The starting design is a 69-residue, three-helix minibinder, and the prediction finds no reliable way to seat it on its target, an RloB domain-containing protein from Serratia.

Target: MSKKIRKLRVVNKTFLIVCEGVSDKKFLERIKRFTVQRDGGLRVTVDESGGGGPRGVLNRAINYPGQFDRKYMFIDSDIAITQEVAKISQRKNIQIIQSKPFCLEGLLLKSKGFAKEIRDSQHAKQEMRDLYNLDLVITERWYEEHLTQEFFLSVIDDERNPSSRIFAEIRGMFIL

Starting design: QRYTTKGRSKQERQEIAGELAQELVERFKDASPEEQAREKRRLLREYGALGDKDLMDAVSLAFHLLEDQ

Predicted complex (target, then binder):
């Protein structure tokens, strides 16, 4: 008589990532798609606050319904994080990860080897549009061509890449 | 209507919102939980009617700070 196998309990970990806007959400969903394995025991929810800067993102993360094992904010760095935002995020166990320099476009430009100094968020966005012949925003076609798993990991593995540390932090949001 | 972020840059909106949050914490730090809840609802309705998400977020976070005290 074969020994009856006990029913295994599936333990899923759930992470929340709140970002500022739709363009950030598209970026994070791209990373999620090639990093989070189906049936790997991790569920990652990505949502955007619809504006309001760091306060809007934090408020959305605090009030997001459900229980999460980890909560993250993914925000630009063109506005300094105030002491009150830092204090509340720490009290609520919400980790802050920032795109640098200034914004997501700045992070991506530096990851691709852009050598010139980036002056502000608007400069980063303009250089991104000019370099890749984009109309307004980073397209899904751009992500398919330029933000592959192989590229993403190559940035992390190259400590001299200015975006290496932040890309590693971003990857950390999608792994146990 | 003391505060508005209409026509302001991203940074100016955050500074104005921060000023409102600081004022609310100071004004209501000794208020009862019932009074805090009433004023939170009133201010959210006011800024919501104006469509000012930055000020609504400032109100929400100020009263989160007060509730956690």
């Amino acid at each position: 008589m074969s020994k009856k196998i006990r029913k295994l309990r599936v333990v899923n970990k759930t992470f929340l990532i709140v970002c500022e806007g739709v363009s950030d959400k598209k970026f994070l969903e791209r990373i999620k798609r090639f990093t989070v394995q189906r049936d790997g025991g991790l569920r990652v929810t990505v949502d955007e606050s619809g504006g309001g800067g760091p306060r809007g993102v934090l408020n959305r993360a605090i009030n997001y319904p459900g229980q999460f094992d980890r909560k993250y904010m993914f925000i630009d760095s063109d506005i300094a994080i105030t002491q009150e935002v830092a204090k509340i995020s720490q009290r609520k166990n919400i980790q802050i990860i920032q795109s640098k320099p200034f914004c997501l476009e700045g992070l991506l430009l530096k990851s691709k080897g852009f050598a010139k100094e980036i002056r502000d968020s608007q400069h980063a966005k303009q250089e991104m549009r000019d370099l890749y012949n984009l109309d307004l925003v980073i397209t899904e076609r751009w992500y398919e061509e330029h933000l592959t798993q192989e590229f993403f990991l190559s940035v992390i593995d190259d400590e001299r890449n200015p975006s290496s540390r932040i890309f590693a932090e971003i990857r950390g949001m999608f792994i146990l | 209507q003391r505060y508005t972020t209409k026509g302001r840059s991203k940074q100016e909106r955050q500074e104005i919102a921060g000023e409102l949050a600081q004022e609310l914490v100071e004004r209501f730090k000794d208020a009862s939980p019932e009074e805090q809840a009433r004023e939170k609802r009133r201010l959210l309705r006011e800024y919501g009617a104006l469509g000012d998400k930055d000020l609504m977020d400032a109100v929400s976070l100020a009263f989160h700070l007060l509730e956690d005290q």

Every structure and binding effect here is computed, and only experiments could confirm them. Each variant is compared with the parent, the best design up to that point. Residues belong to the binder unless marked as the target's.

## Variant 1: position 61

L61→M puts a more flexible hydrophobic side chain on helix 3, where the leucine has no assignable contacts. Is the variant predicted to bind more strongly than the parent, or more weakly?

Neither; it comes out about the same, and the parent stays. Its placement is still uncertain, so contacts offer no explanation.

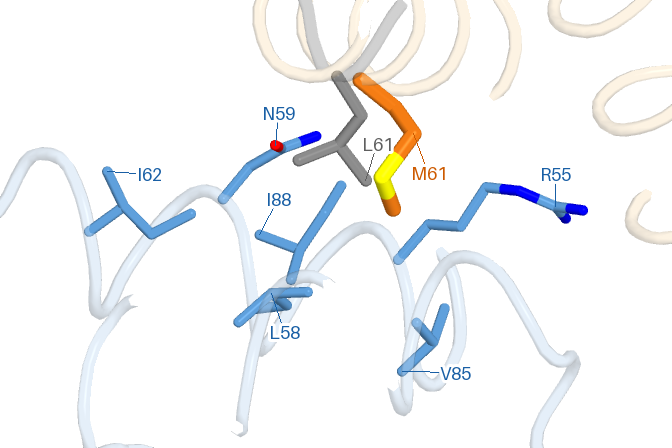
L61→M, with the old side chain gray, the new one orange, and target residues including R55, L58 and I88 blue. The close-ups each come from a single predicted structure, whose polar contacts are dashed; only those that persist from model to model count as bonds in the text.

## Variant 2: positions 10 and 53

K10→W/K53→L makes two lysines hydrophobic, on helices 1 and 3 respectively. Neither has known partners. Is this a gain, a loss or neutral for predicted binding?

A loss, so the swaps are dropped. Neither design docks reliably, which leaves the cause open.

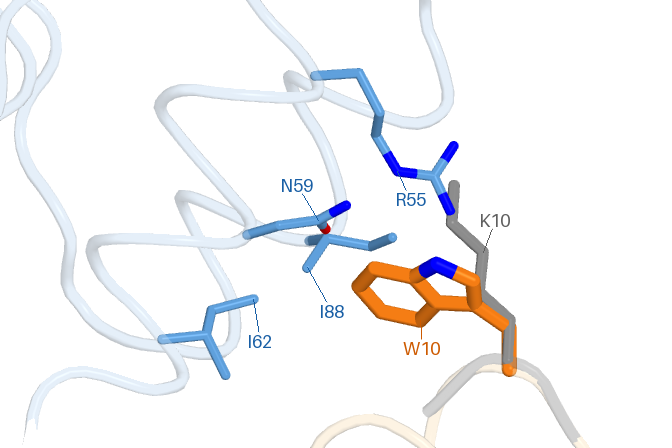
K10→W near target R55, N59, I62 and I88, with the parent overlaid on the variant's pose.

## Variant 3: positions 18 and 65

G18→D/L65→Y adds an acid to helix 1 and an aromatic ring to helix 3, replacing residues with no established contacts. Does predicted binding survive intact?

Yes, and it improves. The binder now takes a definite pose, with D18 forming a salt bridge to target R55 and Y65 lying against target K87 and I88. A charge pair on one helix and a broad ring on another plausibly fix its orientation, though their contributions cannot be separated. This becomes the parent.

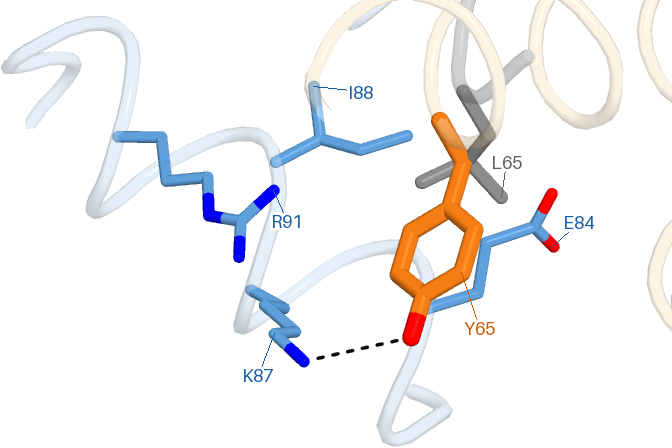
L65→Y beside target E84, K87, I88 and R91.

## Variant 4: positions 65 and 68

Y65→F/D68→W alters the end of helix 3. Y65 rests on target K87 and I88, while D68 has a backbone hydrogen bond with target R91 and a salt bridge with target K92. Is the variant predicted to be a stronger binder than the parent?

No, weaker. F65 still lies against target E84, K87 and I88, and W68 against target R91, but the aspartate's polar contacts vanish. So do the hydrogen bonds from K53 to target G51 and from H64 to target K92. Removing an acid beside two basic residues is a likely cost, although the missing tyrosine hydroxyl may also matter.

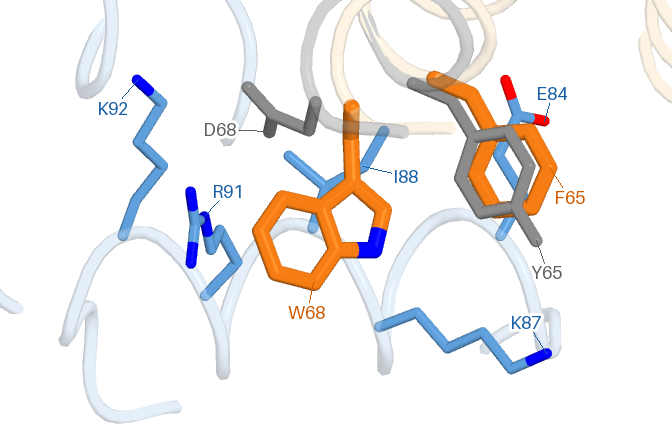
Y65→F/D68→W with target E84, K87, I88, R91 and K92.

## Variant 5: positions 11, 53, 61 and 68

The swaps are Q11→K/K53→P/L61→Y/D68→Y. On helix 1, Q11 grazes target D78 and I79. K53 hydrogen-bonds to the backbone of target G51, L61 nestles among target R55, L58, N59 and I88, and D68 engages target R91 and K92. Which describes the modelled binding better, stronger or weaker?

Far weaker, with no dependable pose. Proline may distort helix 3, tyrosine may crowd the leucine's site, and the acid at 68 is gone, but no single swap can be blamed.

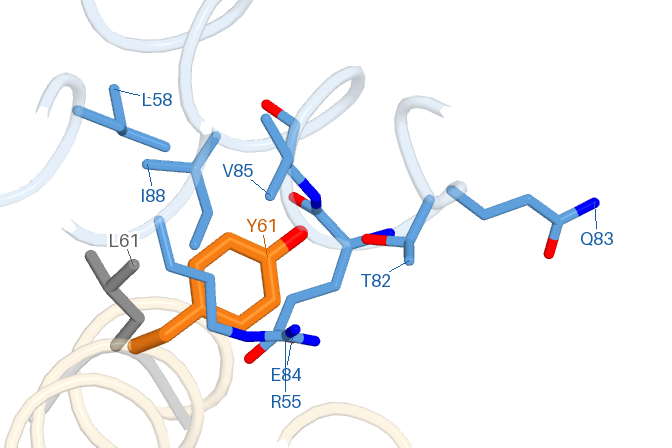
L61→Y overlaid on the parent's pose, near target R55, L58, V85 and I88.

## Variant 6: positions 21, 53, 57 and 68

A21→T/K53→Y/D57→E/D68→N changes a helix 1 alanine that brushes target R55 and E84, plus three polar residues on helix 3. K53 bonds to target G51, D57 to target N59, and D68 to target R91 and K92. Would you label the predicted effect gain, loss or neutral?

A large loss, and the binder can no longer be placed with confidence. Disturbing polar contacts all along helix 3 may be more than this interface tolerates.

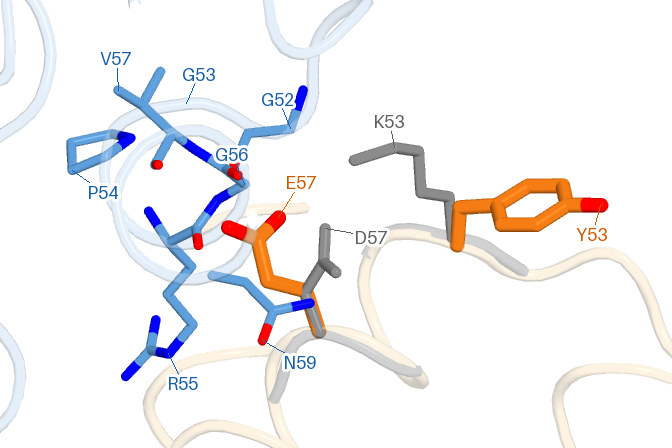
K53→Y/D57→E superimposed on the parent's pose, near target G52, R55, G56 and N59.

## Variant 7: position 64

H64→L replaces a helix 3 histidine that lies against target I62 and K92 and hydrogen-bonds to the latter. Does modelled binding come through intact?

Yes, and it improves greatly. L64 presses against target K92 without a hydrogen bond, and K53 also loses its bond to target G51. Since this swap comes alone, it earns the credit. The nearby target isoleucines and the hydrocarbon stem of target K92 probably suit leucine better than a polar ring. L64 is carried forward.

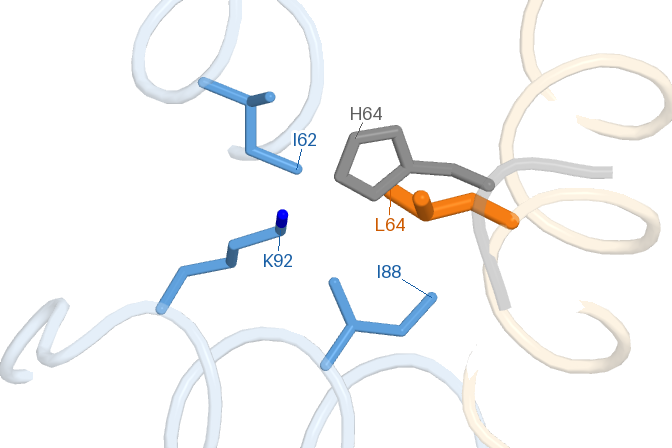
H64→L among target I62, I88 and K92.

## Variant 8: position 53

K53→S shortens a lysine that now only skims target S49, G51 and G56. Is the variant expected to bind more strongly than the parent?

No, more weakly. S53 makes no lasting contact with the target. Even the lysine's light touch seems useful, perhaps because a long, positive side chain can reach backbone carbonyls in this glycine-rich target loop.

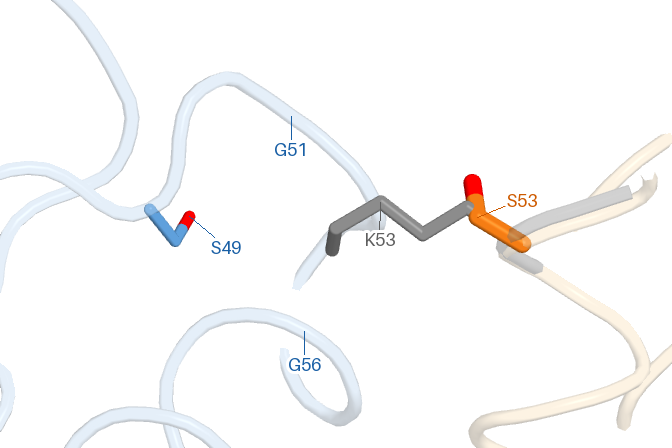
K53→S near target S49, G51 and G56.

## Variant 9: positions 14 and 18

Q14→E/D18→S moves a negative charge one turn along helix 1. Q14 rests on target I79, and D18 pairs with target R55. Is predicted binding stronger or weaker?

Neither; it is about equivalent, and the parent stays. E14 keeps the contact with target I79 and takes over the salt bridge to target R55. S18 hydrogen-bonds to that arginine, and D57 now leans on it. The new acid apparently compensates for the old one.

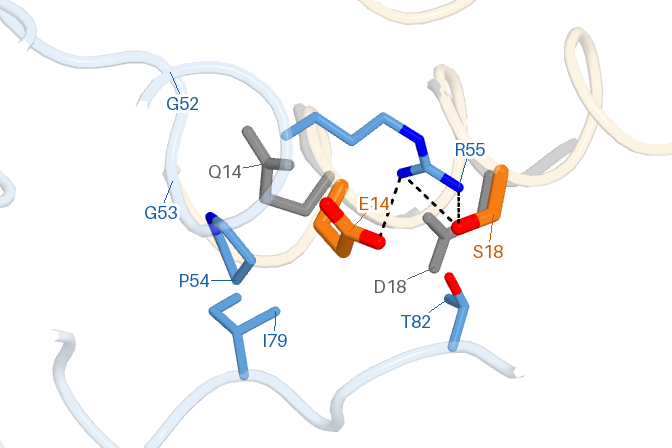
Q14→E/D18→S with target residues including R55 and I79.

## Variant 10: positions 2, 25, 50 and 53

In R2→K/V25→M/L50→A/K53→R, the first three residues sit in a loop, helix 1 and helix 2, none in regular contact with the target. K53 skims target S49, G51 and G56. Does the prediction show a gain, a loss or no change?

A gain. R53 hydrogen-bonds to the backbone of target S49, G50 and G51, and M25 reaches target E84, although A62 loses a backbone hydrogen bond to that glutamate. K2 and A50 stay out of contact. Arginine's spread of hydrogen-bond donors suits exposed backbone and is a plausible cause, but it is not tested alone. All four swaps enter the parent.

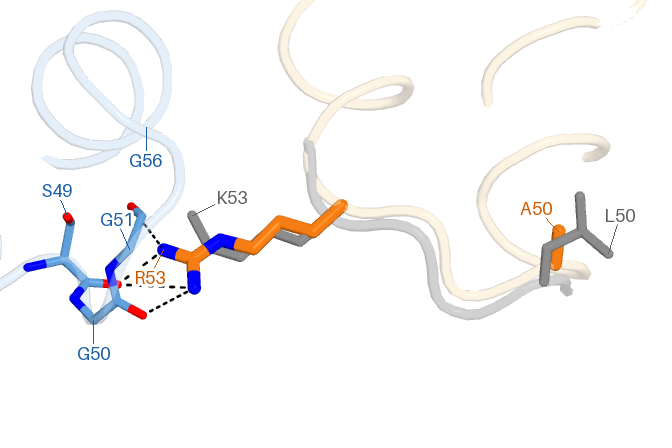
K53→R/L50→A with target S49, G50, G51 and G56.

## Variant 11: position 19

E19→A removes a helix 1 acid that has no persistent partner on the target. Is predicted binding preserved?

Yes, essentially unchanged. A19 has no partner either, so the position probably matters little to the interface. The parent keeps E19.

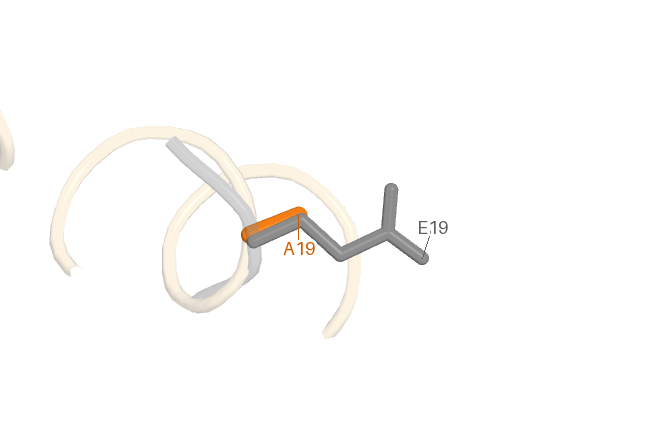
E19→A, with no target residue near enough to show.

## Variant 12: positions 14, 17, 25 and 54

The swaps are Q14→E/A17→Y/M25→Q/D54→N. On helix 1, Q14 meets target I79, A17 grazes target R55, and M25 meets target E84. On helix 3, D54 brushes target G52. Is this a stronger predicted binder than the parent?

No, a weaker one, despite several new contacts. E14 adds a salt bridge to target R55, Y17 lies along that arginine, and Q25 hydrogen-bonds to target E84. N54 skims target G51 and G52, and D57 settles against target N59. However, L64 loses its packing with target I88, which may outweigh these additions.

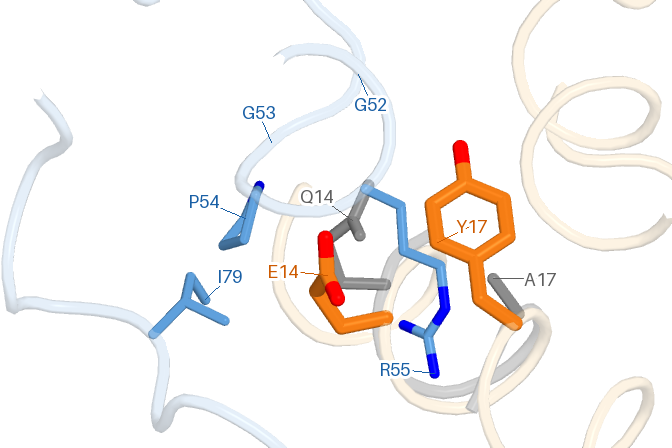
Q14→E/A17→Y near target P54, R55 and I79.

## Variant 13: positions 64 and 68

L64→N/D68→Q places two neutral amides on helix 3. L64 lies against target I88 and K92, and D68 now rests on target R91 and forms a salt bridge with it. Should we expect stronger or weaker binding?

The prediction is far weaker, with no trustworthy pose. Giving up a hydrophobic contact and a neighbouring charge pair together probably frees this end of the helix.

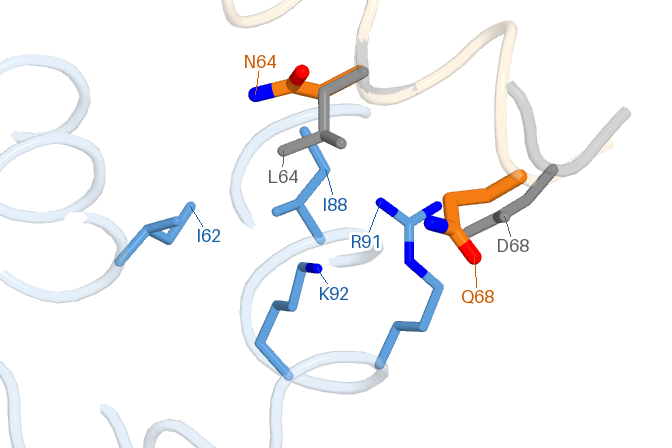
L64→N/D68→Q overlaid on the parent's pose, with target I62, I88, R91 and K92.

## Variant 14: positions 10, 18, 21 and 53

Consider K10→L/D18→S/A21→N/R53→Q. K10 pairs with target D78 and touches target I79, D18 pairs with target R55, A21 grazes target R55 and E84, and R53 holds the backbone of target S49 to G51. Is the computed effect on binding a gain, a loss or neutral?

A large loss, leaving the placement uncertain. Three charged contact residues go at once, which likely explains it. Unlike in variant 9, no new acid accompanies D18→S.

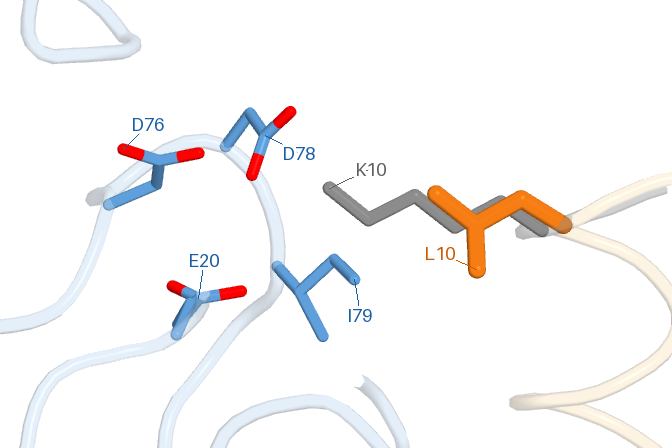
K10→L near target E20, D76, D78 and I79.

## Variant 15: positions 18 and 58

D18→S/A58→E moves an acid from helix 1 to helix 3. D18 forms a salt bridge with target R55, which A58 only brushes. Does predicted binding hold up?

No, it weakens sharply. S18 hydrogen-bonds to target R55 and E58 forms a salt bridge with it, but E58 also sits close to the negative target E84. New packing of A17 on target R55, and contacts from D57 and L61 to target N59, come as L64 leaves target I88 and D68 loses its bridge to target R91. Charge repulsion may be shifting helix 3.

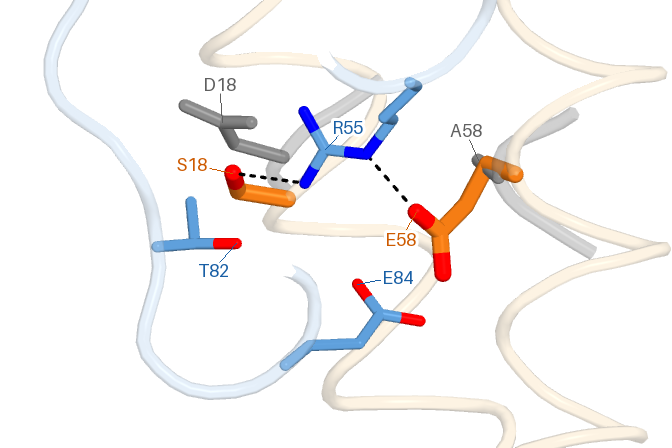
D18→S/A58→E with target R55, T82 and E84.

## Variant 16: position 15

E15→A trims a helix 1 glutamate that makes no sustained target contact. Does the variant beat the parent in predicted binding?

No, the two are about equal, and the parent stays. A15 also remains clear of the target. Q11 gains a hydrogen bond to the backbone of target D78, without evident benefit.

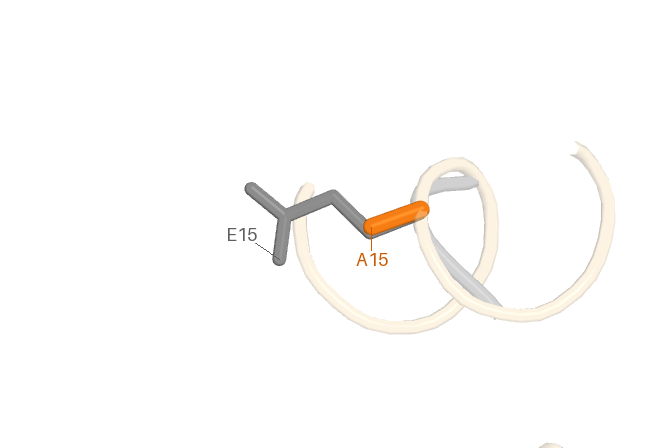
E15→A, with no target residue in drawing range.

## Variant 17: positions 22, 61, 64 and 68

In Q22→H/L61→M/L64→V/D68→E, the helix 1 residue Q22 grazes target E84. L61 fits against target R55, L58 and I88, L64 against target I88 and K92, and D68 pairs with target R91. Is the variant modelled as a stronger binder or a weaker one?

A far weaker one, with no reliable pose. The helix 3 swaps preserve hydrophobicity or charge, so shape and length may matter too, and valine is also a poorer helix former than leucine. No swap is isolated here, and L61→M was neutral only in a design that had no settled pose.

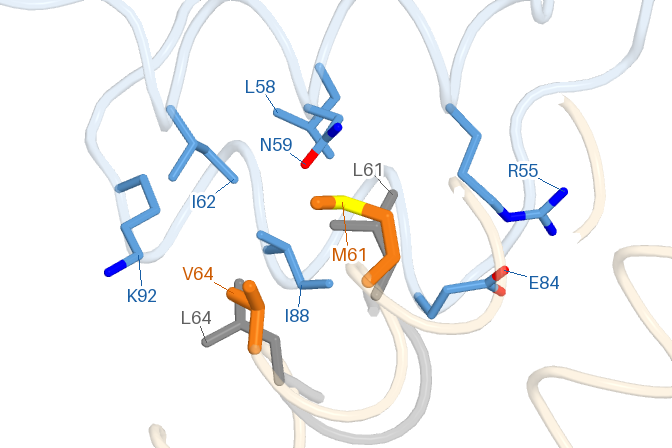
L61→M/L64→V near target R55, L58, I62, I88 and K92.

## The resulting design

The best design is variant 10, which carries R2→K/G18→D/V25→M/L50→A/K53→R/H64→L/L65→Y. It has a confidently modelled interface and is predicted to bind far better than the start.

Final sequence: QKYTTKGRSKQERQEIADELAQELMERFKDASPEEQAREKRRLLREYGAAGDRDLMDAVSLAFLYLEDQ

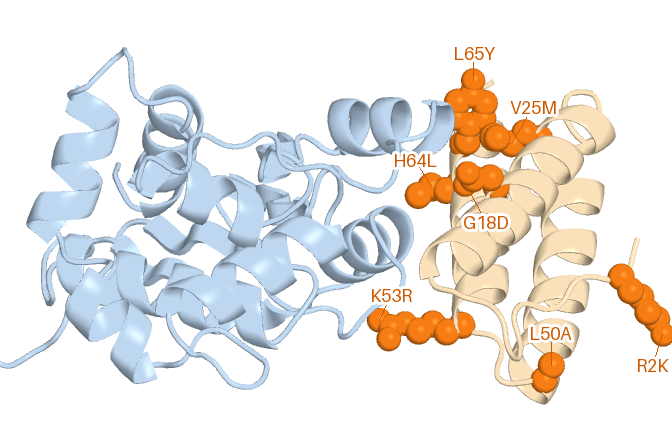
The whole final complex, with the target pale blue, the binder pale orange, and side chains that differ from the start as orange spheres.

The predictions favor a hydrophobic face on helix 3, with L61, L64 and Y65 gathered around target I88. Leucine at 64 has the clearest support, since it helps greatly on its own. Polar contacts flank this patch: a long, basic residue at 53, arginine in the best design, for the backbone of target S49 to G51, then D57 for target N59 and D68 for target R91 or K92.

On helix 1, they favor an acid facing target R55, at 18 or alternatively at 14. K10 pairs with target D78, Q14 rests on target I79, and M25 meets target E84, though none is tested alone. Positions 15 and 19 each tolerate alanine.

The predictions argue against shortening residue 53 to serine. On the less direct evidence of combined swaps, they also disfavor replacing D68, putting asparagine or valine at 64 or tyrosine at 61, and placing an acid at 58 beside target E84. New contacts elsewhere do not appear to repay the loss of packing on target I88.